Interviewer: The target is ImmR, a helix-turn-helix transcriptional regulator from Lachnospiraceae. The site is a surface of helices and loops, and the binder is an antibody Fv, numbered sequentially along each chain.

Target: MGMAVISERLIKAREFIGHNRKSFAEMLNIPYRTITNYENGSREPGSDYILKVADVCGCTTDWLLGLSDNPRSNSSYSAIVVQENDPLLKTLCANYEGLNAEGREKLVDYSDDLIQSNKYKKFVSSGILQEKA

Starting design: VH: DVQLQESGPSLVKPSQTLSLTCSVTGDSILFNMWSWIRKFPGNRLEYMGYVTFRGNTSYNPSLKSRISITRDTSKNQYYLDLNSVTTEDTATYYCANTPDQYWGQGTLVTVSA VL: DIVLTQSPATLSVTPGNSVSLSCRASQSVFFDLHWYQQKSHESPRLLIKYTSMRISGIPSRFRGRGRGTRFRLSINSVETEDFGMYFCQQVFDNPYTFGGGTKLEIK

The two are predicted to dock like this:
Amino acid sequence: MGMAVISERLIKAREFIGHNRKSFAEMLNIPYRTITNYENGSREPGSDYILKVADVCGCTTDWLLGLSDNPRSNSSYSAIVVQENDPLLKTLCANYEGLNAEGREKLVDYSDDLIQSNKYKKFVSSGILQEKA
Amino acid sequence: DVQLQESGPSLVKPSQTLSLTCSVTGDSILFNMWSWIRKFPGNRLEYMGYVTFRGNTSYNPSLKSRISITRDTSKNQYYLDLNSVTTEDTATYYCANTPDQYWGQGTLVTVSA
Amino acid sequence: DIVLTQSPATLSVTPGNSVSLSCRASQSVFFDLHWYQQKSHESPRLLIKYTSMRISGIPSRFRGRGRGTRFRLSINSVETEDFGMYFCQQVFDNPYTFGGGTKLEIK
Repeated sequence: MGMAVISERLIKAREFIGHNRKSFAEMLNIPYRTITNYENGSREPGSDYILKVADVCGCTTDWLLGLSDNPRSNSSYSAIVVQENDPLLKTLCANYEGLNAEGREKLVDYSDDLIQSNKYKKFVSSGILQEKA
Repeated sequence: DVQLQESGPSLVKPSQTLSLTCSVTGDSILFNMWSWIRKFPGNRLEYMGYVTFRGNTSYNPSLKSRISITRDTSKNQYYLDLNSVTTEDTATYYCANTPDQYWGQGTLVTVSA
Repeated sequence: DIVLTQSPATLSVTPGNSVSLSCRASQSVFFDLHWYQQKSHESPRLLIKYTSMRISGIPSRFRGRGRGTRFRLSINSVETEDFGMYFCQQVFDNPYTFGGGTKLEIK
């Protein structure tokens, strides 16, 4: 029963972003057969696949696992769908909206300074550092 | 229980743009893939394309130069624009949420001078 | 484009008998094939997705099977409400083409 819900929700999640199995397999660099087996319930997906689907498809892991009926946080206003599951980003966006143009420029300058310092970077590797979208 | 309803003109002249609206009630278009499909005289179905909740589109390559599918999430509506129509575009047009099996009742659009 | 060929074009059956409808793809679509029913003056209705996953509310007399290039829709003990057009659709590759349909009619 739980695997049937997960399989159905994996199909829906992929379809939310407009991918068939072929294009989804290519995008994730995962064998088509593996995705098919997860989606038909013949193989149980691991947590890394569930997290990847949630991230790529913009749905919650709770929804994928059948623990919630809501596939998304309440985020219809966001240009990027990461808003409600990152309270620091939510606060930063609210602060940005409350600043005048000069204040917004200072905020952006400070964030640039943090990045250039290397101390606070997510990945420490010059020239090949990748920021996740 | 999701309901879809097509609206728009039933008659369009050649070379003009065919514009249709799909109004969705009972659910939000933010969570599904929203398609346009047409049925020609003679029972031939053609998948035209879709728009996703993120606004991503995919179009039938045979229509790609003429088709646009857009959405307005505040109105829970999505739209079909088909440019430069000819009499060969005469068909019954359906809006559909094909993964979840919800289809509009269809609207016949005739292209003639 | 992937061409789907449905056969027969018309299938006449007496209610109570069983039938099998064929859909053949011009190349492998693996399991990514749907079946629809369309009755006169109605919109298409999805019966089965991904070869064999029956949609909620669809009677168990409808069963799908196949893989690759050959697919069948079986209807055991046809009822009078089952008469109409049946279409297959592949969702493996864009554009998601439909078959030409099989008309199921009373004999």

Designer: Every structure here is predicted, and every binding outcome is inferred from those predictions, never measured.

Interviewer: The start has no reliable pose, so its contacts are unknown. Is the predicted effect of VH F53D and R54S, in CDR-H2, positive, negative, or null?

Designer: Negative. Trading a ring and a positive charge for an acid and a small polar group leaves the pose unresolved, and no contacts explain the loss.

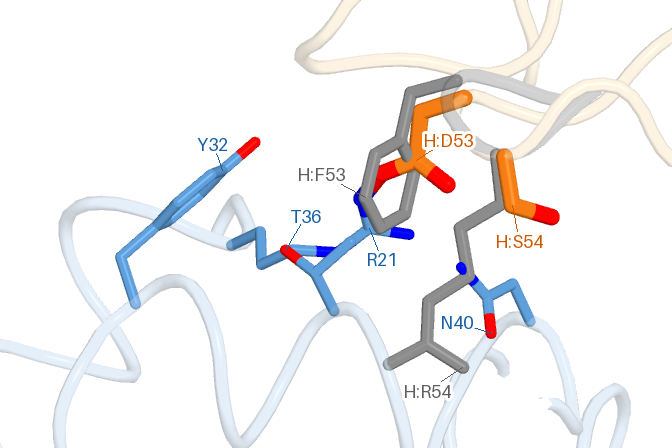
VH F53D and R54S are shown with target Arg21, Tyr32, Thr36 and Asn40, with old side chains gray, new ones orange and target residues blue. In every panel, a dashed line is a polar contact in that particular model; the text goes by what most predictions agree on, which may be fewer bonds.

Interviewer: What is expected of VH F53P with VL D32E, in CDR-L1?

Designer: Likely impaired binding relative to the start. Proline restricts the backbone and glutamate lengthens the acid, but neither can be singled out.

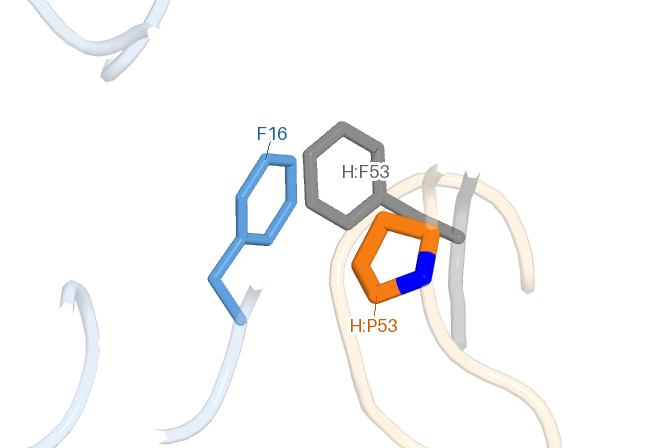
VH F53P is shown with target Phe16.

Interviewer: So if I introduce VL Y50L, in CDR-L2, does predicted binding go down?

Designer: Yes, it drops. Leucine lacks tyrosine's ring and hydroxyl, though without a dependable pose the cause stays open.

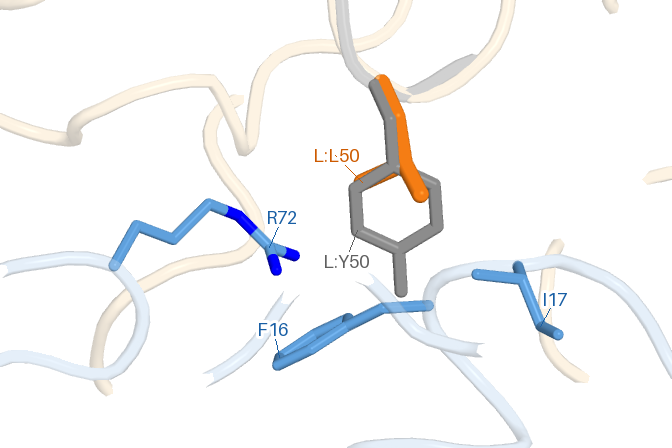
VL Y50L is shown with target Phe16, Ile17 and Arg72.

Interviewer: Is the modelled effect of VL D93G, in CDR-L3, positive, negative, or null?

Designer: Negative. The placement remains uncertain; losing a charge or loosening the loop might be responsible.

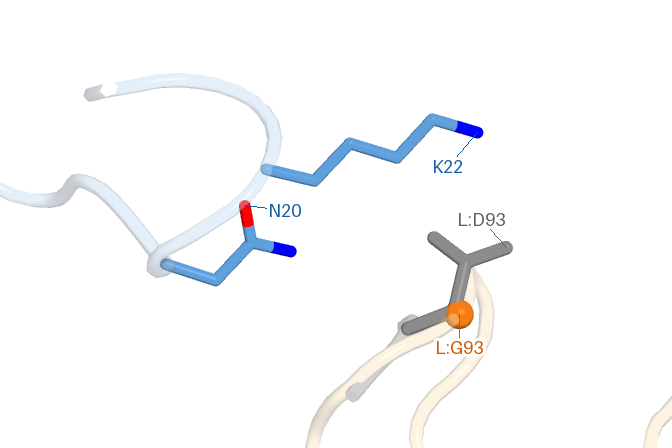
VL D93G is shown with target Asn20 and Lys22.

Interviewer: How should VH F31E, in CDR-H1, fare together with VH F53H?

Designer: Likely worse than the start. Two hydrophobic rings give way to more polar groups, but there is no settled interface to interpret.

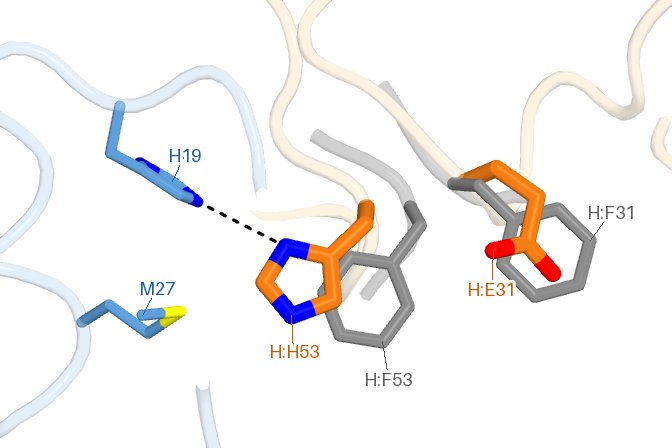
VH F31E and F53H are shown with target His19 and Met27.

Interviewer: If I combine VH N32D, in CDR-H1, with VL D93L, does computed binding fall?

Designer: Yes, it falls, again without a trustworthy pose to explain why. The start remains the running best.

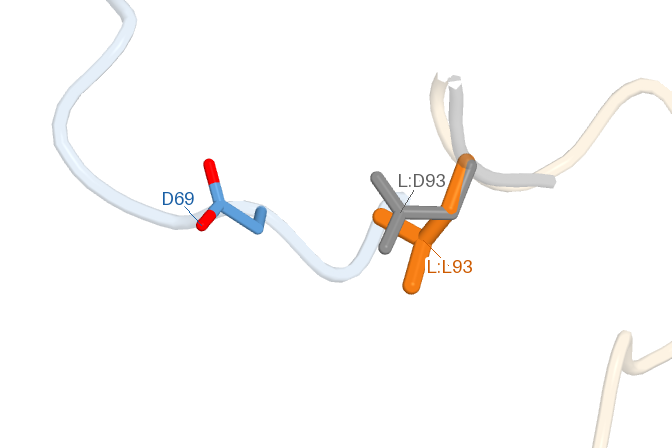
VL D93L is shown with target Asp69.

Interviewer: Is VL F92Y, in CDR-L3, positive, negative, or null for predicted affinity?

Designer: Positive, and this mutant becomes the running best. A credible pose appears, with VL Tyr92 against target Lys22 and Tyr32 and its backbone hydrogen-bonded to target Asn20. The added hydroxyl may suit these polar surroundings, though it has no identified partner.

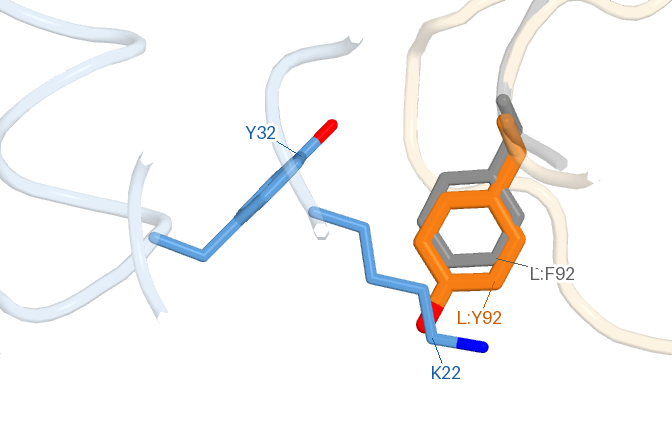
VL F92Y is shown with target Lys22 and Tyr32.

Interviewer: In that pose, VL Asp93 forms a salt bridge with target Lys22. What is expected of VL D93N?

Designer: Likely much impaired binding, and the pose becomes uncertain. Asparagine keeps roughly the size but loses the charge, suggesting that the salt bridge matters. The earlier glycine and leucine mutants fit that reading.

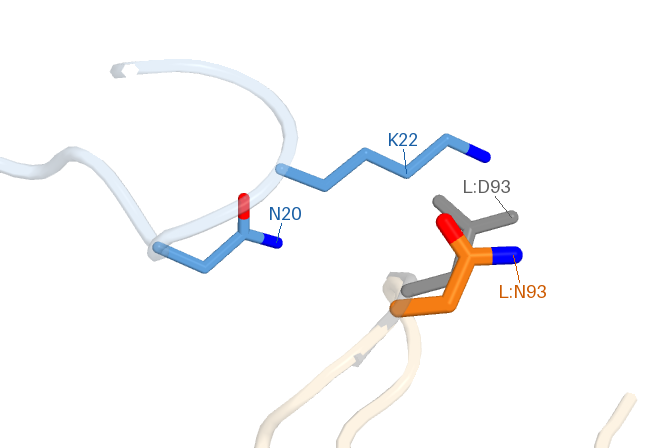
VL D93N is shown with target Asn20 and Lys22.

Interviewer: VL Tyr50 lies against target Ile11 and Arg21 and hydrogen-bonds to target Arg14 and Glu15. Does VL Y50V lower predicted binding?

Designer: Yes, sharply, leaving no clear pose. Valine, like leucine, has no side-chain hydrogen bonds to offer and probably cannot replace the ring's broad contact.

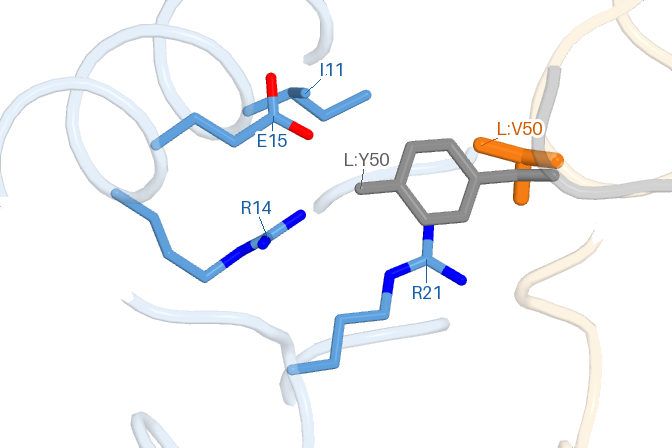
VL Y50V is shown with target Ile11, Arg14, Glu15 and Arg21.

Interviewer: VH Leu30, in CDR-H1, has no consistent target contact, while VL Phe30, in CDR-L1, rests on target Tyr32. Is the computed effect of VH L30I with VL F30M positive, negative, or null?

Designer: Strongly positive, so both carry forward. VH Ile30 meets target Tyr77, VL Met30 stays on target Tyr32, and VL Lys49 gains a salt bridge to target Glu8. The added contacts plausibly help, but neither mutation earns the credit alone.

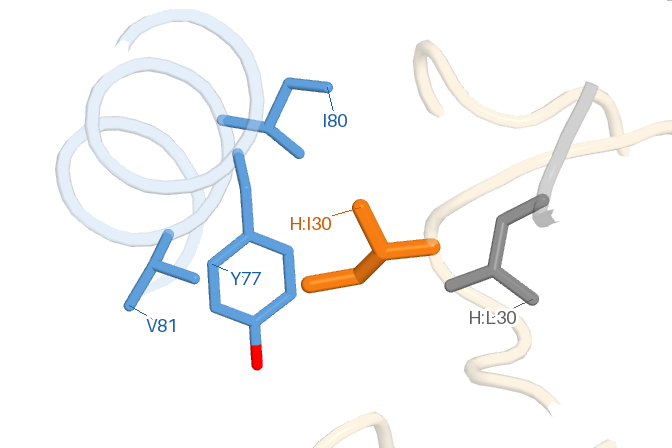
VH L30I is shown with target Tyr77, Ile80 and Val81.

Interviewer: VH Thr52, in CDR-H2, contacts target Ile17. VL Tyr92 touches target Lys22 and keeps its backbone bond to target Asn20. What is the forecast for VH T52S with VL Y92H?

Designer: Likely far weaker binding than the running best, with no reliable pose. Both side chains shrink, so either could cost useful packing.

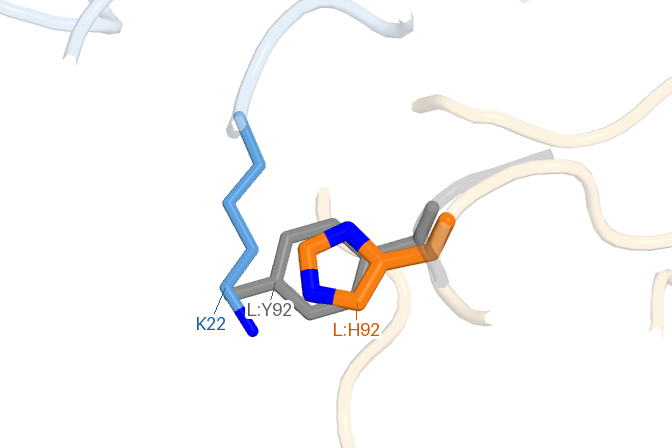
VL Y92H is shown with target Lys22.

Interviewer: VH Phe53 sits against target Phe16 and Ile17, and VL Met30 against target Tyr32. If I introduce VH F53Q and VL M30E, does modelled binding go down?

Designer: No, it goes up, and both are kept. VH Gln53 still touches target Ile17 and hydrogen-bonds to the backbone of target Cys57, while VL Glu30 stays on target Tyr32. Either the new bond or the new charge might help.

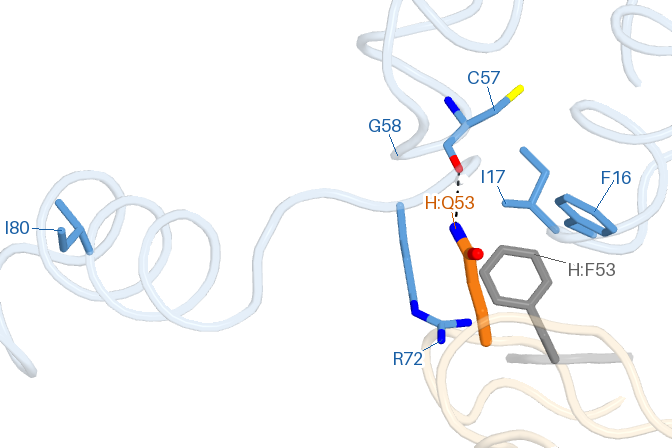
VH F53Q is shown with target Phe16, Ile17, Cys57 and nearby residues.

Interviewer: Take that VL Glu30, on target Tyr32, back to methionine. Is the predicted effect of VL E30M positive, negative, or null?

Designer: Strongly negative. Methionine still contacts target Tyr32, but the pose shifts, and VH Met33 moves from target Phe16 to Gly18. So glutamate matters, at least alongside VH Gln53. Its charge may suit this basic region of the target, though the contacts do not establish that.

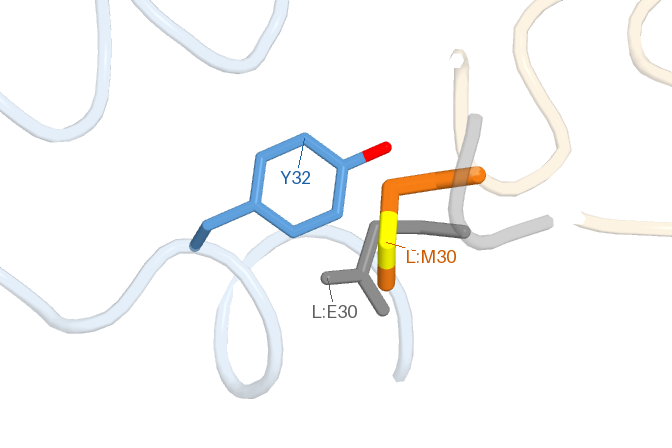
VL E30M is shown with target Tyr32.

Interviewer: In the running best, framework residue VL Lys49 only grazes target Glu8 and Ile11, while VL Tyr50 retains its packing and hydrogen bonds. What is expected of VL K49D with Y50F?

Designer: Likely severely impaired binding, without a dependable pose. Phenylalanine lacks the hydrogen-bonding hydroxyl, and aspartate may repel target Glu8. This mutant cannot separate the two effects.

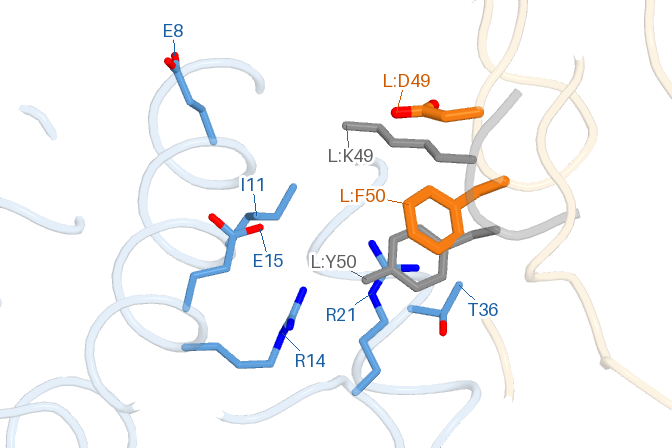
VL K49D and Y50F are shown with target Glu8, Ile11, Arg14, Glu15, Arg21 and Thr36.

Interviewer: VH Thr52 contacts target Ile17, and VL Phe31, in CDR-L1, just brushes target Arg21 and Tyr32. Does VH T52V with VL F31E lower predicted binding?

Designer: No, it rises, and both are kept. VH Val52 stays on target Ile17, while VL Glu31 meets target Thr36 and hydrogen-bonds to target Asn40. The pose shifts, bringing VH Phe31 onto target Ile80. Meanwhile VH Asp27 loses its salt bridge to target Arg72, VH Met33 leaves target Phe16, and VH Gln53 leaves target Ile17. A better hydrophobic match and the new hydrogen bond may outweigh those losses, but each mutation's share is unknown.

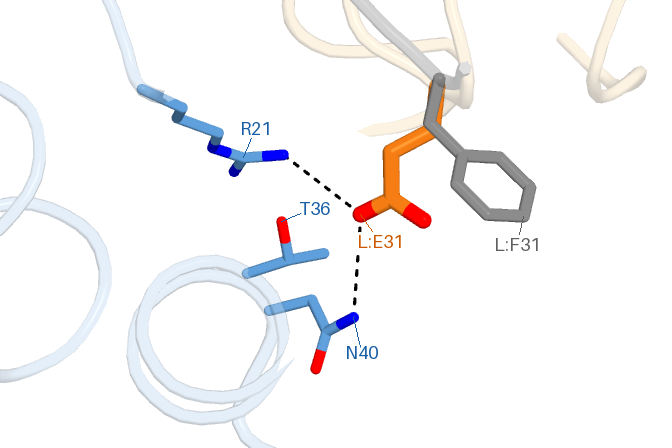
VL F31E is shown with target Arg21, Thr36 and Asn40.

Interviewer: Which design is best overall?

Designer: The one carrying VH L30I, T52V and F53Q with VL F30E, F31E and F92Y. It is predicted to bind far better than the start, through a confidently modelled interface.

Final design: VH: DVQLQESGPSLVKPSQTLSLTCSVTGDSIIFNMWSWIRKFPGNRLEYMGYVVQRGNTSYNPSLKSRISITRDTSKNQYYLDLNSVTTEDTATYYCANTPDQYWGQGTLVTVSA VL: DIVLTQSPATLSVTPGNSVSLSCRASQSVEEDLHWYQQKSHESPRLLIKYTSMRISGIPSRFRGRGRGTRFRLSINSVETEDFGMYFCQQVYDNPYTFGGGTKLEIK

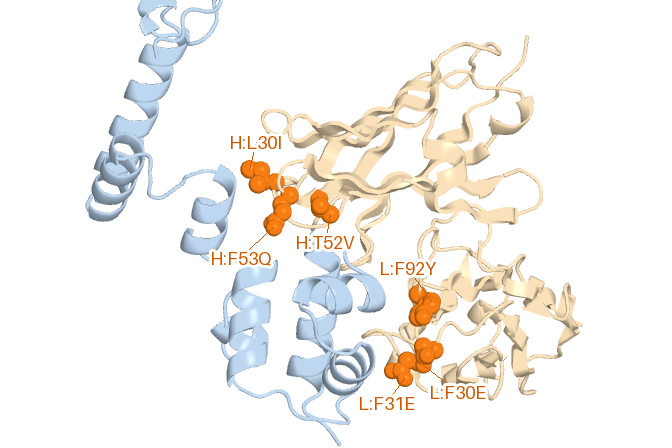
The final complex is shown with the target pale blue, the binder pale orange and side chains that differ from the start as orange spheres.

Interviewer: What does this target want from a binder?

Designer: The predictions favor acids and tyrosines on VL. VL Asp32 and Asp93 pair with target Arg21 and Lys22, while VL Glu30 and Glu31 reach target Tyr32, Thr36 and Asn40. VL Tyr50 combines packing with hydrogen bonds to target Arg14 and Glu15, VL Tyr92 covers target Lys22 and Tyr32, and VL Tyr96 bonds to target Asn20.

On VH they favor largely nonpolar packing: Phe31 against target Arg72, Tyr77 and Ile80, Val52 against target Ile17, and Pro99 against target Glu15 and Phe16. VH Asp100 adds a salt bridge to target Lys12, and VH Tyr50 bonds to the backbone of target Gly18.

The predictions argue against removing the acid at VL 30 or 93, or replacing VL Tyr50. Shrinking VH 52 and VL 92 also looks unfavorable, though that evidence comes only from the pair together.